# A nanobody against a YCII-related domain

The target's only cysteine lies on a helix within the binding site, with an aspartate one turn away and a stretch of strand alongside. The target is a YCII-related domain-containing protein from Chitinophaga, possibly one domain of a longer chain, and the binder is a nanobody. All structures and effects described here came from computation, not experiment.

Target sequence: MNYGQPHGVLLFFNRGKNWSREDRMAYLAAQTAFYGQLQQQGKVLQTSRLVHEEGLFVSLSISSDTELCTILANDPAIQAEVSQVIHAVPVTF

Starting nanobody: QVQLVESGGGLVRTGGSLRLSCAASGSNSNILMAKWYRQAPGLQREWIATILGRGSVEYASSVEGRFTGSRENEETVYLYLNNLEPEDTAVYYCEVFITKKKTPYWGQGTQVTVSS

Numbering is sequential along each chain and follows no antibody scheme. Every change was made in the nanobody, and each candidate was compared with the baseline, the best design up to that point.

## The helix face and its neighbouring strand

With isoleucine in place of Leu32, glutamine in place of Ser56 and tyrosine in place of Phe97, the first candidate was predicted to bind more weakly. Leu32 had rested on target Leu72 and Phe97 on target Cys69, while Ser56 had hydrogen-bonded to the backbone of target Ala88. No reliable pose emerged, so the loss could not be traced to any one change.

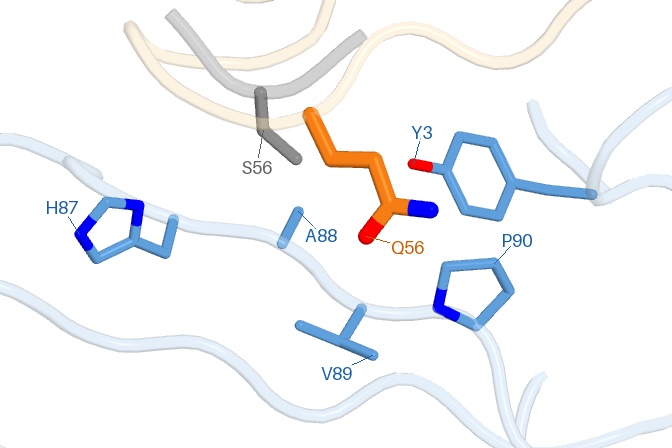
Glutamine in place of Ser56 near target His87 and Ala88, with the old side chain gray, the new one orange and target residues blue. In every panel, a dashed line is a polar contact in that particular model; the text counts only contacts that most of the models share.

Predicted affinity rose with arginine in place of Thr50 and glutamine in place of Glu58, both in CDR2. Thr50 had only grazed target Tyr3, whereas the longer arginine formed a salt bridge with target Asp65. Gln58 stayed against target Pro90 but left Tyr3. Either the new charge pair or the removal of an acid could have helped. This candidate became the baseline.

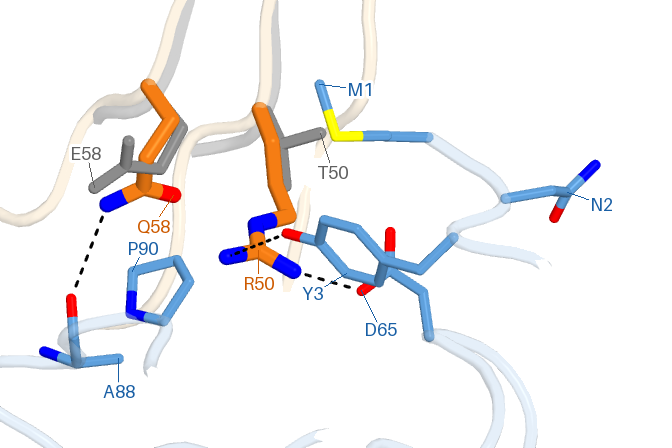
Arginine in place of Thr50 and glutamine in place of Glu58, with target Tyr3, Asp65 and Pro90.

Aspartate in place of Leu32, together with proline in place of Ser56, was predicted to be very harmful. The complex could not be modelled with confidence. Plausibly, a charge suited target Cys69 and Leu72 poorly, and proline lacked the hydroxyl that serine could offer the target's Ala88 backbone.

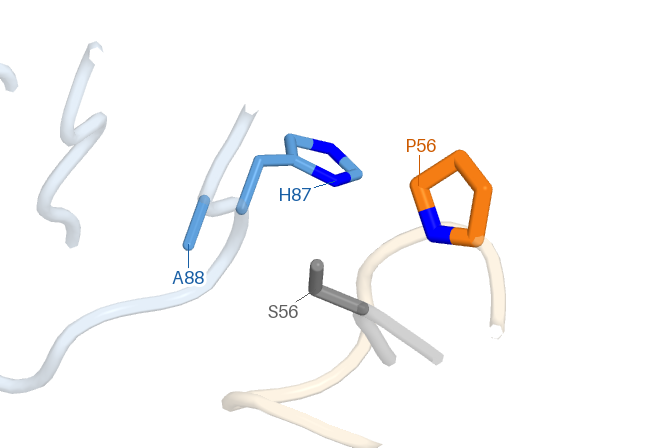
Proline in place of Ser56, beside target His87 and Ala88.

## The rim around target Ile78 and Glu81

Arginine in place of Asn30 and leucine in place of Thr99 were together predicted to boost binding. Both old residues had made only glancing contact in the baseline. Arg30, in CDR1, now formed a salt bridge with target Glu81, and Leu99, in CDR3, packed against target Ala73 and Ile78. Each matched the chemistry opposite it, though their shares of the gain were unknown. Both were carried forward.

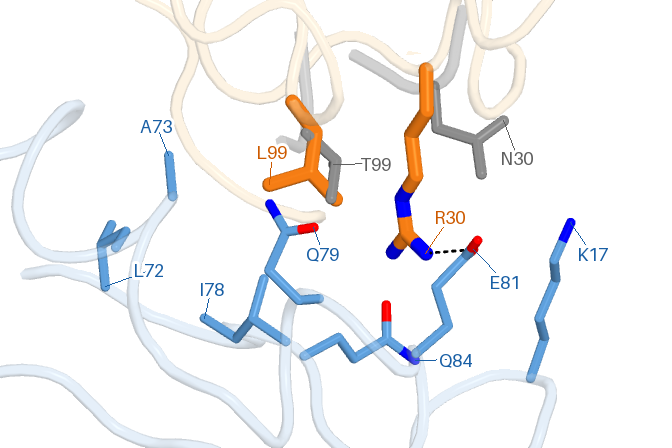
Arginine in place of Asn30 and leucine in place of Thr99, with target Ala73, Ile78 and Glu81.

The next candidate had lysine in place of Arg30, proline in place of Leu52 and isoleucine in place of Leu99, and its predicted affinity was far lower. Lysine kept the charge but lost the salt bridge to target Glu81. Pro52 retained little of leucine's contact with target Leu68 and Ala88, and Ile99 only brushed target Ile78. The pose also shifted, pulling the nanobody's Leu32 and Met33 off target Cys69.

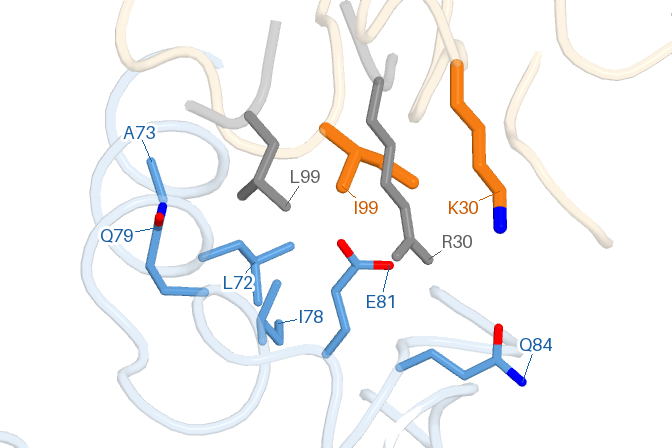
Lysine in place of Arg30 and isoleucine in place of Leu99, near target Ala73, Ile78 and Glu81.

Predicted affinity fell steeply with lysine in place of Arg30, asparagine in place of Lys35 and tyrosine in place of Arg54. Lys30 again failed to hold target Glu81, suggesting that arginine's reach mattered there. Asn35 reduced the salt bridge with target Asp65 to a neutral hydrogen bond. Tyr54 lost the backbone-to-backbone hydrogen bond with target Val85, which showed that even a main-chain contact might not survive a side-chain change.

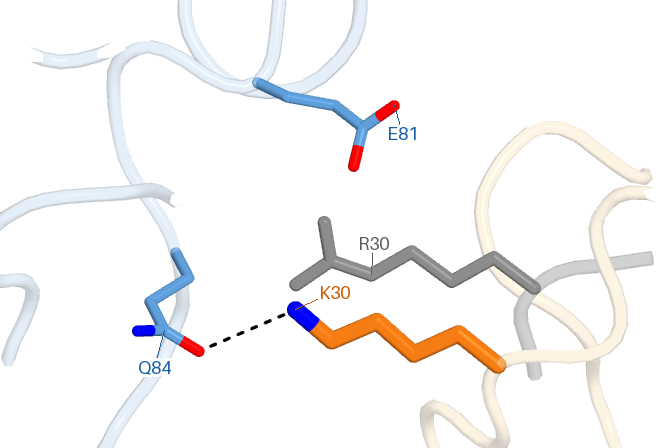
Lysine in place of Arg30, near target Glu81 and Gln84.

## Target Asp65 and the surface facing CDR2

A candidate carrying histidine in place of Met33, valine in place of Leu52 and serine in place of Gly53 was predicted to bind much more weakly. Met33 had lain across target Asp65 and Cys69, Leu52 had met target Leu68 and Ala88, and Gly53 had skimmed target Val85. Stiffer or shorter side chains may have fitted poorly, but there was no dependable pose to check.

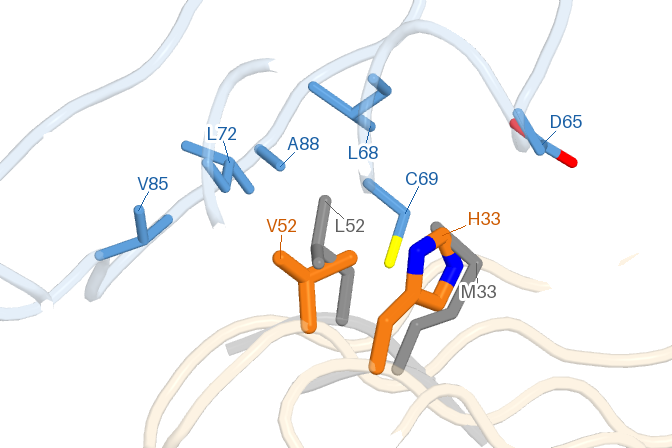
Histidine in place of Met33 and valine in place of Leu52, with target Asp65, Leu68, Cys69 and Ala88.

Threonine in place of Arg50, with leucine in place of Lys101, was predicted to be harmless, leaving affinity about level. Arginine's salt bridge to target Asp65 disappeared, and position 101 had no lasting target contact with either side chain. That bridge therefore seemed dispensable, perhaps because the nanobody's Lys35 already paired with the same aspartate. The baseline stayed as it was.

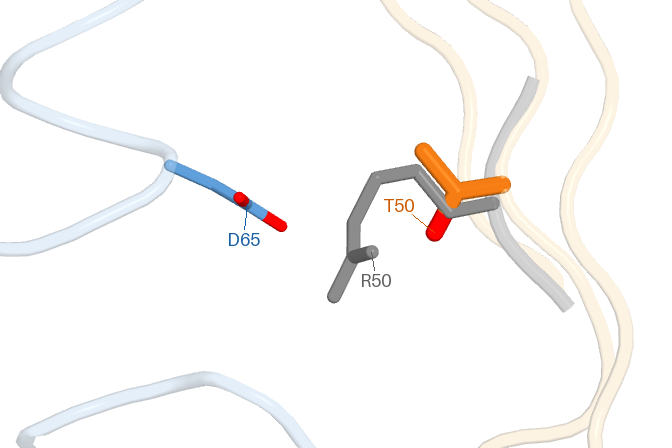
Threonine in place of Arg50, near target Asp65.

Tyrosine in place of Arg50, tyrosine in place of Leu52 and glutamine in place of Gly55 were predicted to diminish binding sharply. The old residues had faced target Asp65, Leu68, Ala88 and, lightly, Ile86. Two rings and a side chain where glycine had none may have crowded CDR2, although the pose was too uncertain to show this.

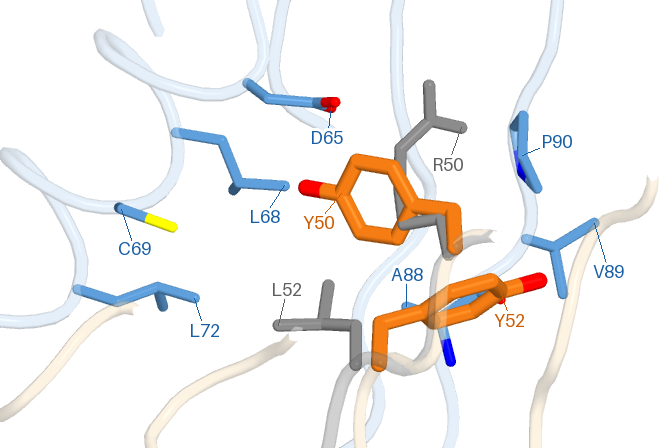
Tyrosine in place of both Arg50 and Leu52, laid onto the baseline pose beside target Asp65, Leu68 and Ala88.

With threonine in place of Arg50, leucine in place of Lys101 and phenylalanine in place of Pro104, the nanobody was predicted to bind far more tightly. Pro104, in CDR3, had made no stable contact, whereas phenylalanine packed against target Asp65 and Thr66. Thr50 gave up the salt bridge and settled on target Tyr3, and Leu101 remained out of contact. Since those two changes alone had been about neutral, the gain pointed to Phe104, whose ring probably covered previously unused helix surface. All three entered the baseline.

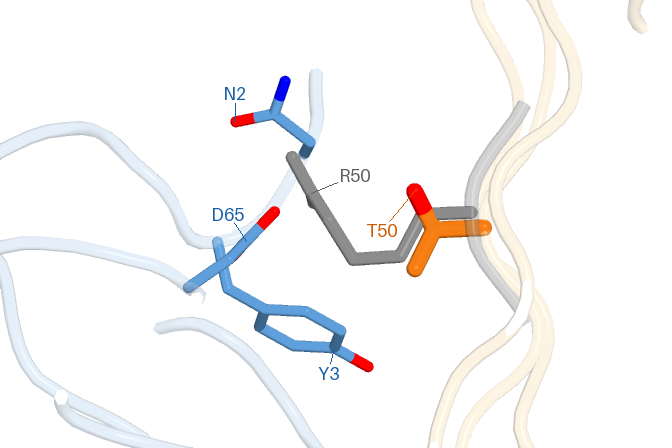
Threonine in place of Arg50, with target Asn2, Tyr3 and Asp65.

Predicted affinity was lower with leucine in place of Met33, isoleucine in place of Leu52 and arginine in place of Gln58. Leu33 preserved the contacts with target Asp65 and Cys69. However, Ile52 moved from target Tyr3 to Leu68, Arg58 kept target Pro90 but not Tyr3, and the nanobody's Thr50 also left that tyrosine. Uncovering its ring was a likely cost.

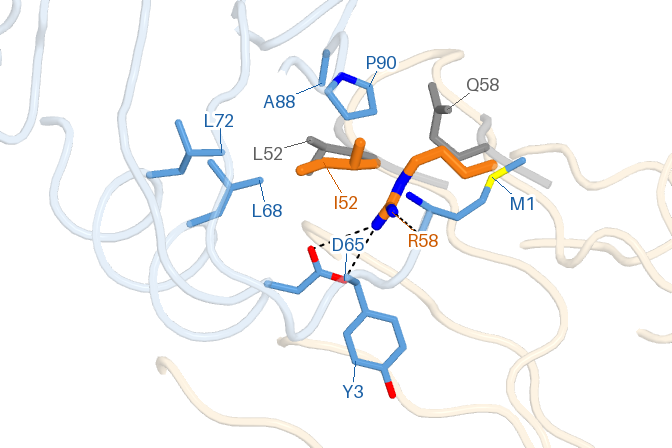
Isoleucine in place of Leu52 and arginine in place of Gln58, with target Tyr3, Leu68 and Pro90.

## Around target Cys69, Leu72 and Ala88

Phenylalanine in place of Leu32 and isoleucine in place of Leu99 were predicted to be strongly harmful. Phe32 kept target Leu72 but exchanged Cys69 for Val85. Ile99 actually packed on target Ala73 and Ile78, which Leu99 only grazed in this baseline. Losing the cysteine contact may have mattered, but the contacts did not fully explain so large a drop.

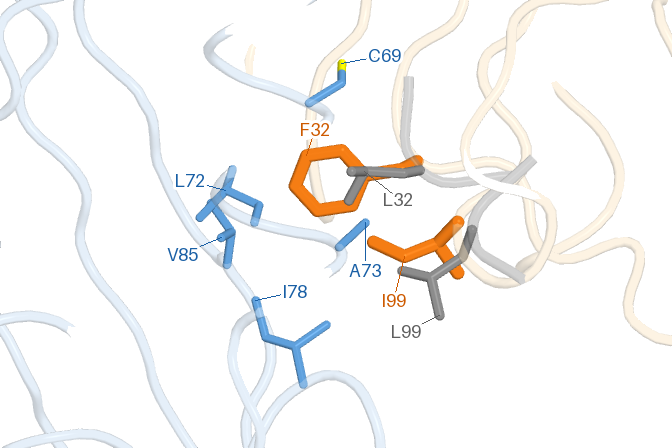
Phenylalanine in place of Leu32 and isoleucine in place of Leu99, with target Cys69, Leu72, Ala73, Ile78 and Val85.

Isoleucine in place of Leu32, paired with arginine in place of Phe97, gave a much lower predicted affinity. Both old residues had pressed on target Cys69, with Leu32 also on Leu72 and Phe97 on Ala73. No trustworthy pose was found. This nonpolar patch probably offered little to a charged side chain, and isoleucine's branching near the backbone may also have fitted badly.

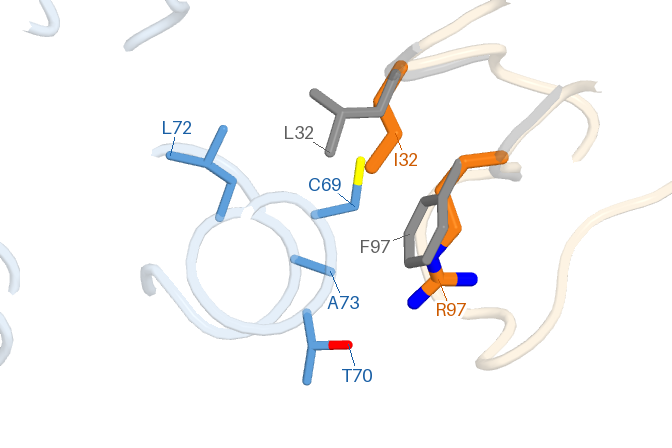
Isoleucine in place of Leu32 and arginine in place of Phe97, laid onto the baseline pose by target Cys69, Leu72 and Ala73.

Another candidate combined leucine in place of Gly53, tryptophan in place of Phe97 and leucine in place of Phe104, and was predicted to bind far more weakly. Leu53 packed on target Val85, but the neighbouring Arg54 lost its backbone bond to that residue. Trp97 kept target Cys69 while trading Ala73 for Thr66. Leu104 held neither target Asp65 nor Thr66, suggesting that hydrophobicity alone could not replace the ring.

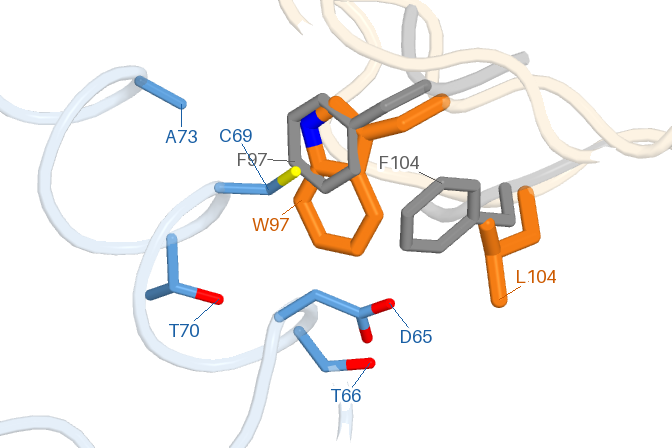
Tryptophan in place of Phe97 and leucine in place of Phe104, with target Asp65, Thr66, Cys69 and Ala73.

Predicted affinity dropped heavily with isoleucine in place of Leu32 and phenylalanine in place of Lys102. Lysine had lain against target Ala73 and hydrogen-bonded to target Asn74, a bond that a phenylalanine side chain could not supply. As with every candidate carrying Ile32, the pose was unresolved, so the cost at position 102 remained uncertain.

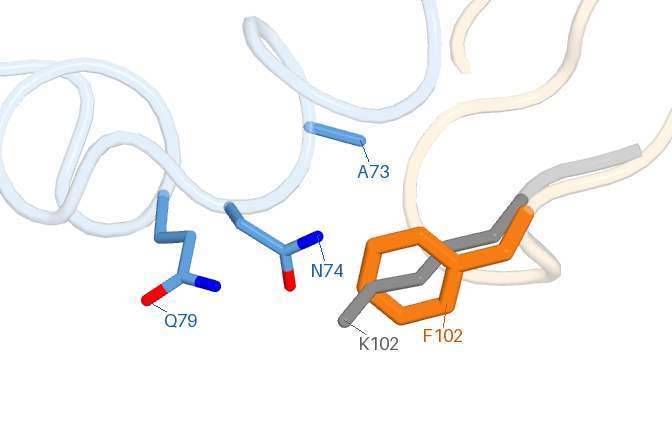
Phenylalanine in place of Lys102, laid onto the baseline pose near target Ala73 and Asn74.

Glutamine in place of Leu52 and histidine in place of Ser56 were predicted to diminish binding greatly. Gln52 left target Tyr3 for Ala88. His56 kept the hydrogen bond to the target's Ala88 backbone but lost serine's packing on His87 and Ala88. The nanobody's Thr50 also slipped off target Tyr3, and its Leu32 off Cys69, so preserving the hydrogen bond appeared insufficient.

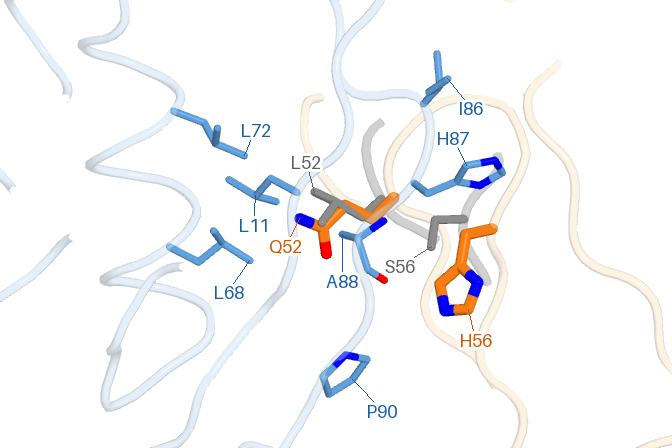
Glutamine in place of Leu52 and histidine in place of Ser56, with target Leu68, His87 and Ala88.

## The interface as a whole

The best design was the candidate that introduced Phe104, and it was predicted to bind far more tightly than the starting nanobody, with a confidently modelled interface. It differed from the start by Arg30, Gln58, Leu99, Leu101 and Phe104, with position 50 back at threonine.

Final nanobody: QVQLVESGGGLVRTGGSLRLSCAASGSNSRILMAKWYRQAPGLQREWIATILGRGSVQYASSVEGRFTGSRENEETVYLYLNNLEPEDTAVYYCEVFILKLKTFYWGQGTQVTVSS

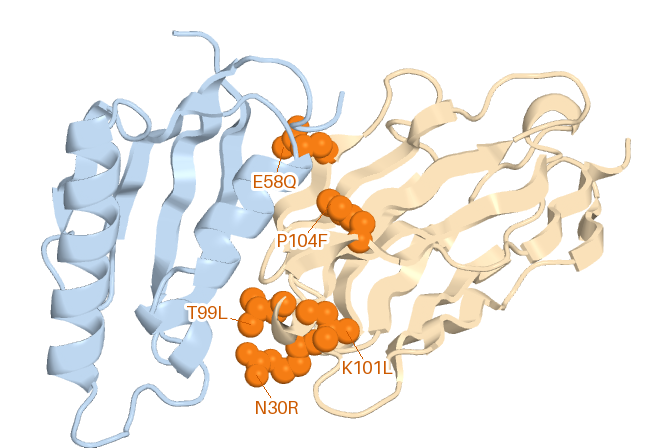
The final complex, with the target pale blue, the nanobody pale orange and the side chains that differ from the start as orange spheres.

The predictions favored close nonpolar packing along the target's helix: nanobody Leu32, Met33 and Phe97 around target Cys69, and Phe104, the best-isolated gain, over target Asp65 and Thr66. Around that core they favored nanobody Lys35 paired with target Asp65, Arg30 with target Glu81, and Lys102 hydrogen-bonded to target Asn74. In CDR2, the preferred arrangement had Thr50, Leu52 and Gln58 covering target Tyr3, the Arg54 backbone bonded to target Val85, and a small serine at 56 against target Ala88. A second positive charge facing target Asp65 appeared unnecessary.

The predictions argued against charge in the Cys69 patch, extra bulk in CDR2, and seemingly mild exchanges such as lysine in place of Arg30 or isoleucine in place of Leu32, Leu52 or Leu99. Those changes always came in combination with others, so each remained a caution and not an isolated effect.